The binder covers a largely helical surface of its target, a bacterial RidA family protein, where nonpolar side chains lie among lysines and glutamates and neighbouring loops and strands complete the site. It is an antibody Fv made of heavy chain (HC) and light chain (LC) variable domains. All structures and binding effects described here are computational predictions, not experimental measurements.

Target sequence: MPRTTLRPKSLDFQPRPTYPYSPGTRGGGMIFTAGQVAWDETGEVTGIGDVAAQTRQTLKNVVAVLCEGGASVDDVIKCTVYLADIRDFKAMNAEFAKLFPTDPPARTTIQAKLAEPTMLVEIEAVAWVGS

Starting design: VH: QVQLVQSGAEVKKPGSSVKVSCKASGGTFSHHSIHWVRQAPGQGLEWMGGILSIFDSTDYNQRFKGRVTITADESTSTAYMELSSLRSEDTAVYYCARENGFDSPDRYLAYWGQGTLVTVSS VL: DIVMTQTPLSLSVTPGQPASISCRSSQSLLSKYTGNSLHWYLQKPGQSPQLLIYFASNRASGVPDRFSGSGSGTDFTLKISRVEAEDVGVYYCMQFLEYPLTFGQGTKLEIK

The two are predicted to dock like this:
Amino acid sequence: MPRTTLRPKSLDFQPRPTYPYSPGTRGGGMIFTAGQVAWDETGEVTGIGDVAAQTRQTLKNVVAVLCEGGASVDDVIKCTVYLADIRDFKAMNAEFAKLFPTDPPARTTIQAKLAEPTMLVEIEAVAWVGS
Amino acid sequence: QVQLVQSGAEVKKPGSSVKVSCKASGGTFSHHSIHWVRQAPGQGLEWMGGILSIFDSTDYNQRFKGRVTITADESTSTAYMELSSLRSEDTAVYYCARENGFDSPDRYLAYWGQGTLVTVSS
Amino acid sequence: DIVMTQTPLSLSVTPGQPASISCRSSQSLLSKYTGNSLHWYLQKPGQSPQLLIYFASNRASGVPDRFSGSGSGTDFTLKISRVEAEDVGVYYCMQFLEYPLTFGQGTKLEIK
Repeated sequence: MPRTTLRPKSLDFQPRPTYPYSPGTRGGGMIFTAGQVAWDETGEVTGIGDVAAQTRQTLKNVVAVLCEGGASVDDVIKCTVYLADIRDFKAMNAEFAKLFPTDPPARTTIQAKLAEPTMLVEIEAVAWVGS
Repeated sequence: QVQLVQSGAEVKKPGSSVKVSCKASGGTFSHHSIHWVRQAPGQGLEWMGGILSIFDSTDYNQRFKGRVTITADESTSTAYMELSSLRSEDTAVYYCARENGFDSPDRYLAYWGQGTLVTVSS
Repeated sequence: DIVMTQTPLSLSVTPGQPASISCRSSQSLLSKYTGNSLHWYLQKPGQSPQLLIYFASNRASGVPDRFSGSGSGTDFTLKISRVEAEDVGVYYCMQFLEYPLTFGQGTKLEIK
């Protein structure tokens, strides 16, 4: 099955010809989000220096892609969390836990340098919607 | 049972501000957007804005640009709408309404408060 | 902004007879994976709005089956198969496809 691009309005700020990726894709009953960071709808990184605020904005962006593809957070089977500083694990985890109150998805959390120094957290998700 | 209980009616002078509260029960407060909708006497419904506290996120109708502030207090499960620089045309019933869920692709205003009459008169 | 236009703006119906209310949007409300983001509300005299129909055709909990919604894209209809006295009030359509959320003007239903 050919993939379908998922581009919610809140993430439509990127110039398409300049950046060779989609905010998310759906195919074969699967949704993949791109790695989301704490961009607001203007494309600016928010919550500078505040990993909790950035985690909230990042998760909001992940949920926007999921909803565009017809999925809810309950359909998420895997997340991958990238932290600029692994010592921010507890602050990130507190916000992450709010999104998944029961039976959370599988998760990998690692330290990695992100694309910009102001980005403290990046999250990608995989969801199953069947078909 | 989801319930939204709003603060009581208010009479205000032009140029002042009003802050209406909306206490929500039933479900997890942070996981549901609370919206504000007003209705002037004999008129239709007009969306003012909303808040989703799990993401610390607000959205406003640009028609009210700079005059409306929506906040929430998770510890009391209460959302607030403050409208400043009041004019006589702001006389209306102000409703809070809750979405069915933030994490659902199926979004609609499922539950409504009883309404708060705000009268602006000199 | 998505403009929502209701017709008629006022409707007077003999008890037991059908009623039909139209709602037209200035752009399609159809989302590929989620359906038509068009919802109907009833505001009975002196009361808050209450949800009747969500996503064009789904009845909310407790709504009698004499209420039905139909339509897709830009044209939607709410039907009441047999109007009863308790159905008096103002009916609103609303779109939740994009902000700002917008309502139709309302249709006042009265009993003859």

Numbering is sequential along each chain rather than by an antibody scheme, and residues without an HC or LC label belong to the target. Each mutant is made from, and compared with, the best design so far, called the parent.

The first mutation is HC serine 57 to aspartate, in CDR-H2, where the serine lies against target Lys60 and forms a hydrogen bond with it. When the aspartate is introduced into the parent, predicted binding declines. The new side chain still touches Lys60 and replaces the hydrogen bond with a salt bridge. An exposed ion pair may not repay the cost of removing water from its charges, so the small, neutral hydroxyl appears to fit better.

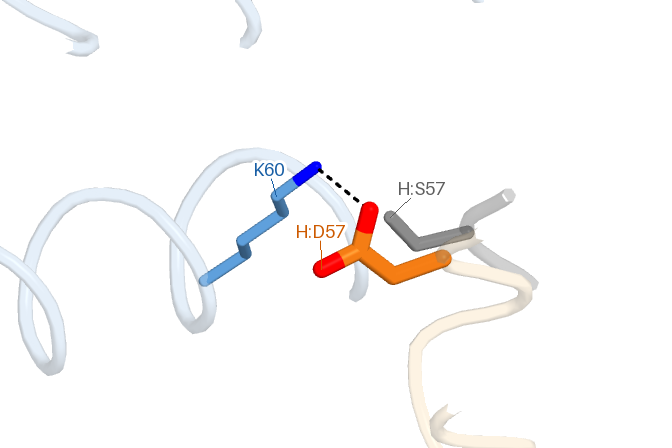
HC serine 57 to aspartate beside Lys60, with the old side chain in gray, the new one in orange and the target in blue. Throughout, dashed lines are the polar contacts of just the one model drawn; a bond that most other predictions lack is treated as absent in the text.

In CDR-L1, LC Tyr33 hydrogen-bonds to Thr4 and rests against Arg26 and Gly69. Binding is evaluated for LC tyrosine 33 to asparagine, which is predicted to hurt it severely. The mutant cannot be placed reliably on the target, so its contacts are unknown. Asparagine is probably too short to reach Thr4, and it lacks the broad face of the ring.

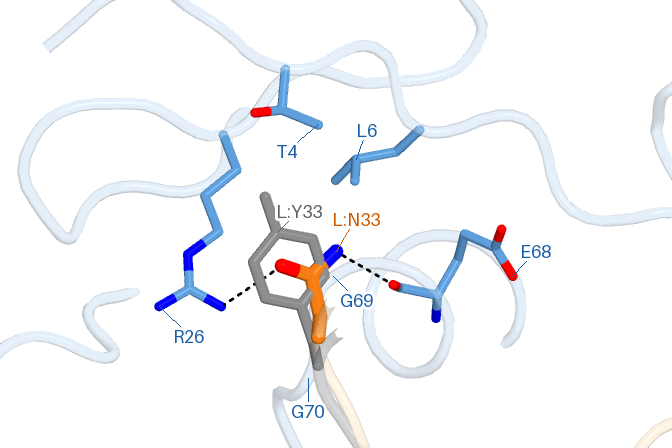
LC tyrosine 33 to asparagine, with target Thr4, Leu6, Arg26, Glu68, Gly69 and Gly70.

HC aspartate 56 to glycine alters a CDR-H2 residue that only grazes Arg56. Relative to the parent, the mutation makes the modelled interaction weaker. The glycine is equally marginal to Arg56, while LC Tyr33 gains contact with Leu6, LC Glu98 settles against Lys9, and HC Asp103 no longer lies near the like charge of Asp74. These changes do not explain the decline, though glycine may make the loop too flexible.

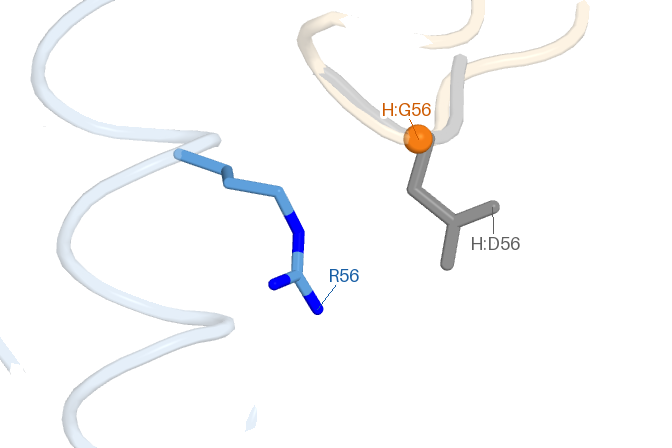
HC aspartate 56 to glycine, with target Arg56.

Consider next HC serine 57 to tryptophan, which exchanges the hydroxyl bonded to Lys60 for a bulky ring. Computed binding worsens. Tryptophan leans on Lys60 but forms no hydrogen bond to it. Together with the aspartate mutant, this suggests that the compact hydrogen bond of serine is worth more here than added charge or surface.

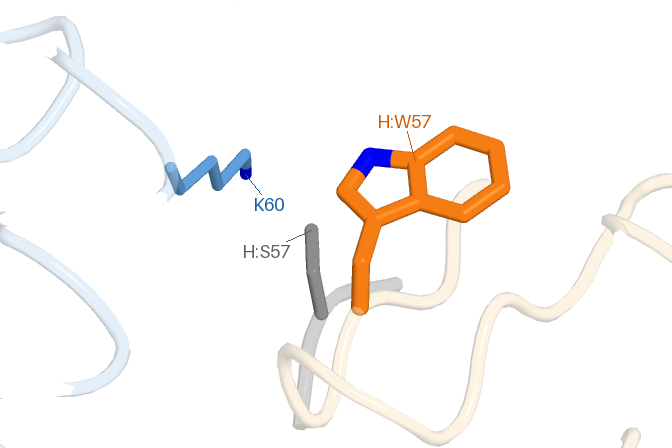
HC serine 57 to tryptophan, with target Lys60.

HC Phe55, also in CDR-H2, nestles among the helical residues Leu59, Lys60, Val63 and Leu99. On mutation of HC phenylalanine 55 to glutamate, predicted affinity falls sharply. No dependable bound arrangement emerges. Although Lys60 offers an opposite charge, the patch is mostly hydrocarbon, and burying a carboxylate there is likely to be costly.

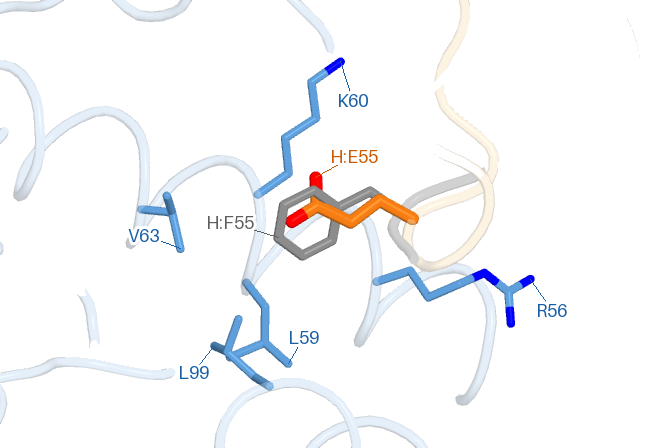
HC phenylalanine 55 to glutamate, overlaid on the parent's pose, with target Arg56, Leu59, Lys60, Val63 and Leu99.

LC serine 31 to lysine changes a CDR-L1 residue that has no consistent contact with the target. Placed in the parent, it shifts predicted binding favorably, and this mutant becomes the new parent. The lysine forms a salt bridge with Glu68, and HC Asp103 is no longer close to Asp74. The long side chain plausibly helps by reaching an unused charge without giving up an existing contact.

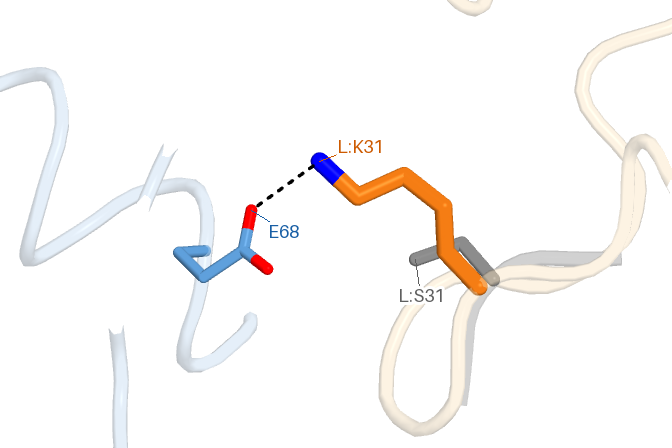
LC serine 31 to lysine, with target Glu68.

HC phenylalanine 55 to threonine puts a small, branched residue in place of the ring that contacts Leu59, Lys60, Val63 and Leu99. When it is introduced into the new parent, modelled binding declines steeply. The position of the binder on the target becomes uncertain. Threonine is uncharged, so losing the large nonpolar surface seems sufficient to disrupt this site.

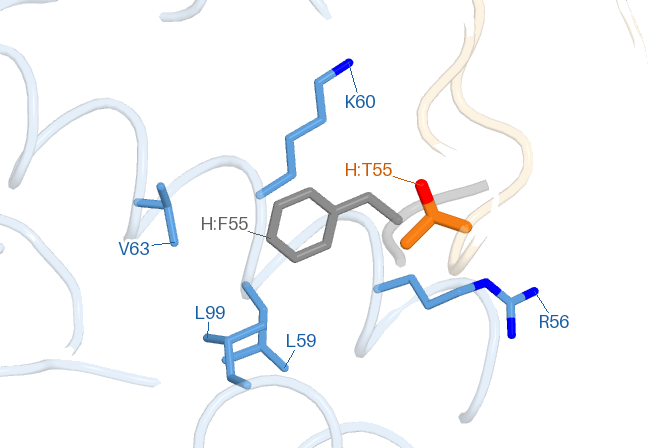
HC phenylalanine 55 to threonine, overlaid on the parent's pose, with target Arg56, Leu59, Lys60, Val63 and Leu99.

In CDR-H3, HC Pro105 sits against Cys67, Gly70 and Ala71, where a target helix runs into a loop. Binding is evaluated for HC proline 105 to lysine, which is predicted to hurt it. The lysine hydrogen-bonds to the Gly70 backbone but loses the proline's packing. Nearby, HC Phe102 gains contact with Val63 and HC Ser104 with Cys67, while HC Asp103 stops packing against Val73. The close fit and rigidity of proline probably outweigh these gains.

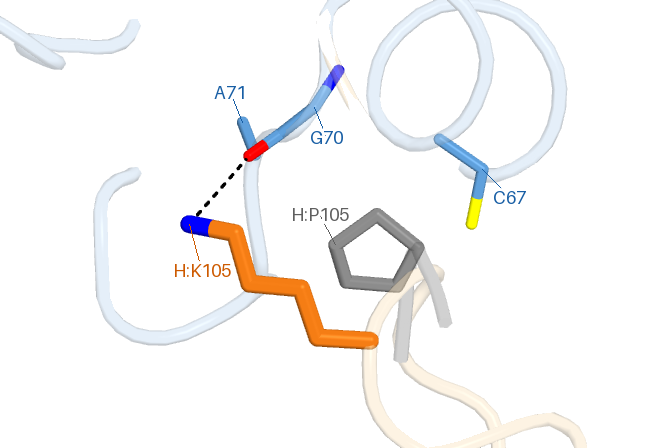
HC proline 105 to lysine, with target Cys67, Gly70 and Ala71.

HC phenylalanine 55 to histidine offers a different aromatic ring to Leu59, Lys60, Val63 and Leu99. Relative to the parent, it makes the computed interaction much weaker. Again, no trustworthy complex is obtained. Histidine is smaller and more polar than phenylalanine, and its result, with those for glutamate and threonine, points to a need for hydrophobic bulk that aromaticity alone does not meet.

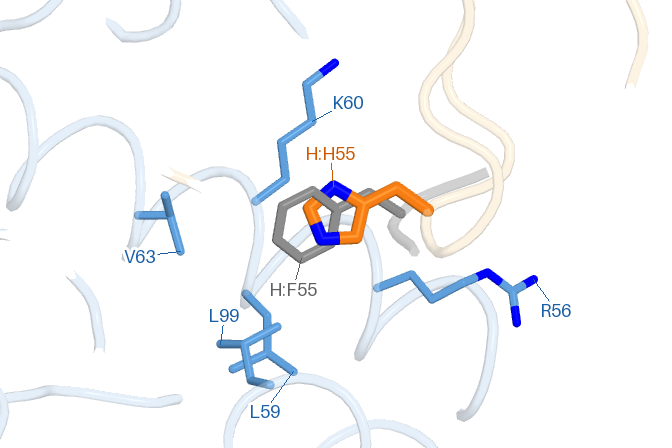
HC phenylalanine 55 to histidine, overlaid on the parent's pose, with target Arg56, Leu59, Lys60, Val63 and Leu99.

Consider LC glutamate 98 to aspartate, which shortens the CDR-L3 side chain that forms a salt bridge with Lys9. Predicted binding stays about the same, and the parent is retained. Aspartate preserves the salt bridge and also lies against Lys9. This flexible lysine, set in a loop, can presumably accommodate either length of acid.

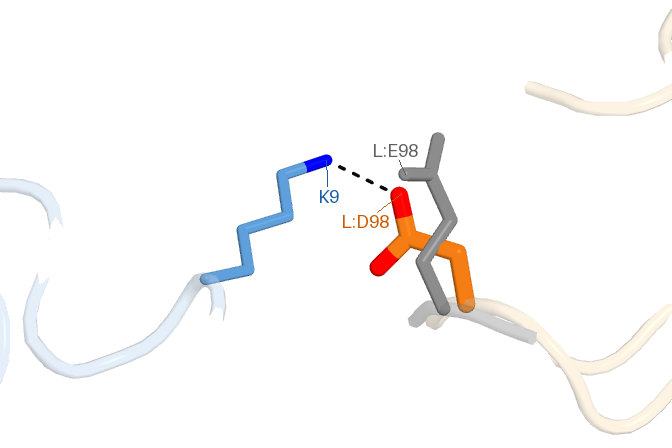
LC glutamate 98 to aspartate, with target Lys9.

HC Thr28, in CDR-H1, makes no lasting contact with the target. On mutation of HC threonine 28 to isoleucine, predicted affinity rises, and the change is carried forward alongside LC Lys31. The isoleucine has no regular partner on the target either, although HC Phe102 now touches Val63. An indirect effect on the loops is possible, but the contacts give no clear explanation.

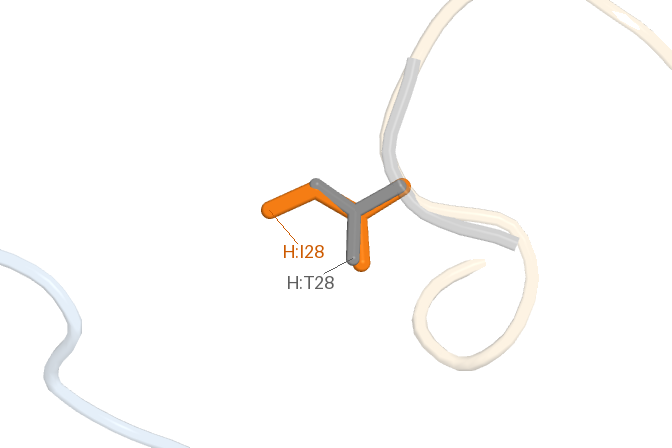
HC threonine 28 to isoleucine, with no target residue near enough to be drawn.

HC histidine 31 to leucine replaces a CDR-H1 residue that hydrogen-bonds to the Lys98 backbone and rests on Pro101. Placed in the parent, it causes a large unfavorable shift in modelled binding. Leucine makes neither interaction and only brushes Lys98. The flat, polar ring probably suits this exposed backbone better, though the mutant does not separate the value of shape from that of hydrogen bonding.

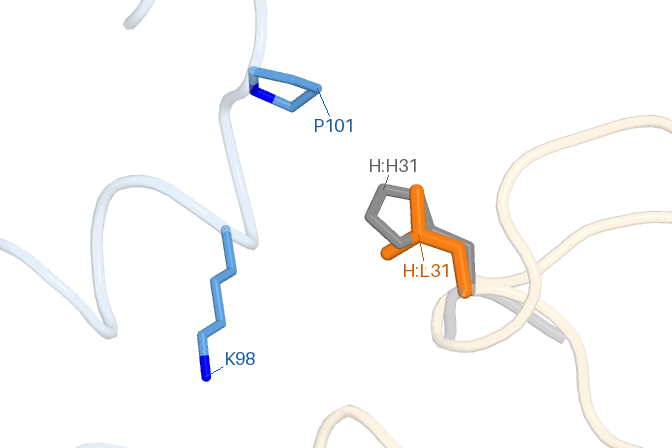
HC histidine 31 to leucine, with target Lys98 and Pro101.

In the current parent, HC Asp103 of CDR-H3 contacts Ser72 and Val73 and hydrogen-bonds to the Val73 backbone. When HC aspartate 103 to leucine is introduced, predicted binding improves, and the mutant becomes the parent. Leucine fits against Val63, Val73 and Leu99, with a hydrogen bond between its own backbone and that of Val73. HC Pro105 gains contact with Ser72, while HC Phe102 loses Val63. The likely benefit is fuller coverage of the hydrophobic patch shared with HC Phe55. HC His31 also loses its bond to Lys98, which suggests that this bond is not the whole of the histidine's value.

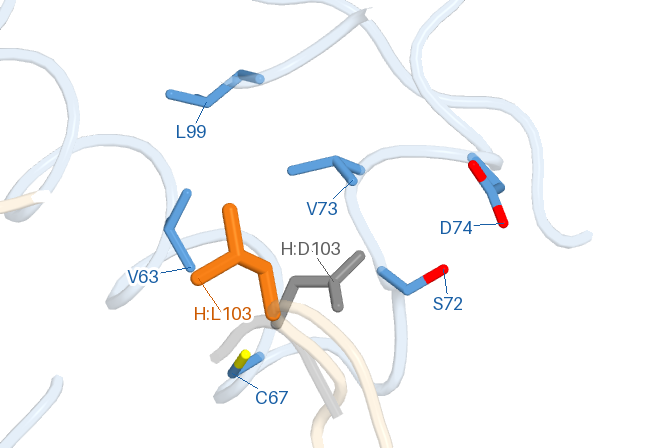
HC aspartate 103 to leucine, with target Val63, Cys67, Ser72, Val73, Asp74 and Leu99.

LC Tyr33 bonds to Thr4 and lies over Arg26 and Gly69. Binding is evaluated for LC tyrosine 33 to valine, which is predicted to hurt it greatly. Valine keeps contact with Arg26 and Gly69 but loses the hydrogen bond to Thr4. Elsewhere, HC Leu103 no longer packs against Val73, and HC His31 regains its bond to the Lys98 backbone. Since neither asparagine nor valine substitutes well, the site seems to need the combined reach, ring and hydroxyl of tyrosine.

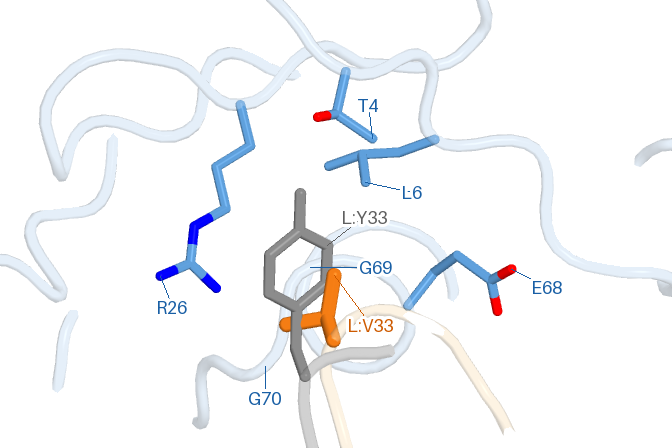
LC tyrosine 33 to valine, with target Thr4, Leu6, Arg26, Glu68, Gly69 and Gly70.

The best design combines LC serine 31 to lysine, HC threonine 28 to isoleucine and HC aspartate 103 to leucine. It is predicted to bind far better than the starting design, and its interface is modelled with confidence.

Final design: VH: QVQLVQSGAEVKKPGSSVKVSCKASGGIFSHHSIHWVRQAPGQGLEWMGGILSIFDSTDYNQRFKGRVTITADESTSTAYMELSSLRSEDTAVYYCARENGFLSPDRYLAYWGQGTLVTVSS VL: DIVMTQTPLSLSVTPGQPASISCRSSQSLLKKYTGNSLHWYLQKPGQSPQLLIYFASNRASGVPDRFSGSGSGTDFTLKISRVEAEDVGVYYCMQFLEYPLTFGQGTKLEIK

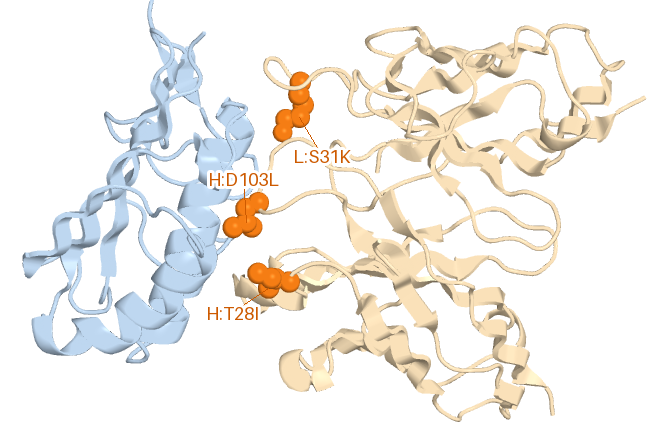
The final complex, with the target in pale blue, the binder in pale orange and the side chains that differ from the start as orange spheres.

Against this target, the predictions favor a hydrophobic centre over Leu59, Val63, Val73 and Leu99. Phenylalanine at HC 55 and leucine at HC 103 supply it, supported by HC Ile54 and HC Phe102, which are not varied here. Around that centre, the preferred residues are proline at HC 105 against the stretch from Cys67 to Ser72, tyrosine at LC 33 reaching Thr4, histidine at HC 31 beside Pro101, and a small serine at HC 57 bonded to Lys60. Complementary charges suit the rim, with lysine at LC 31 facing Glu68 and either acid at LC 98 facing Lys9. Isoleucine at HC 28 and aspartate at HC 56 are also favored, for reasons the contacts leave open. The predictions argue against smaller or polar residues at HC 55, against removing the rings at LC 33, HC 31 and HC 105, and against trading the hydrogen bond at HC 57 for charge or bulk.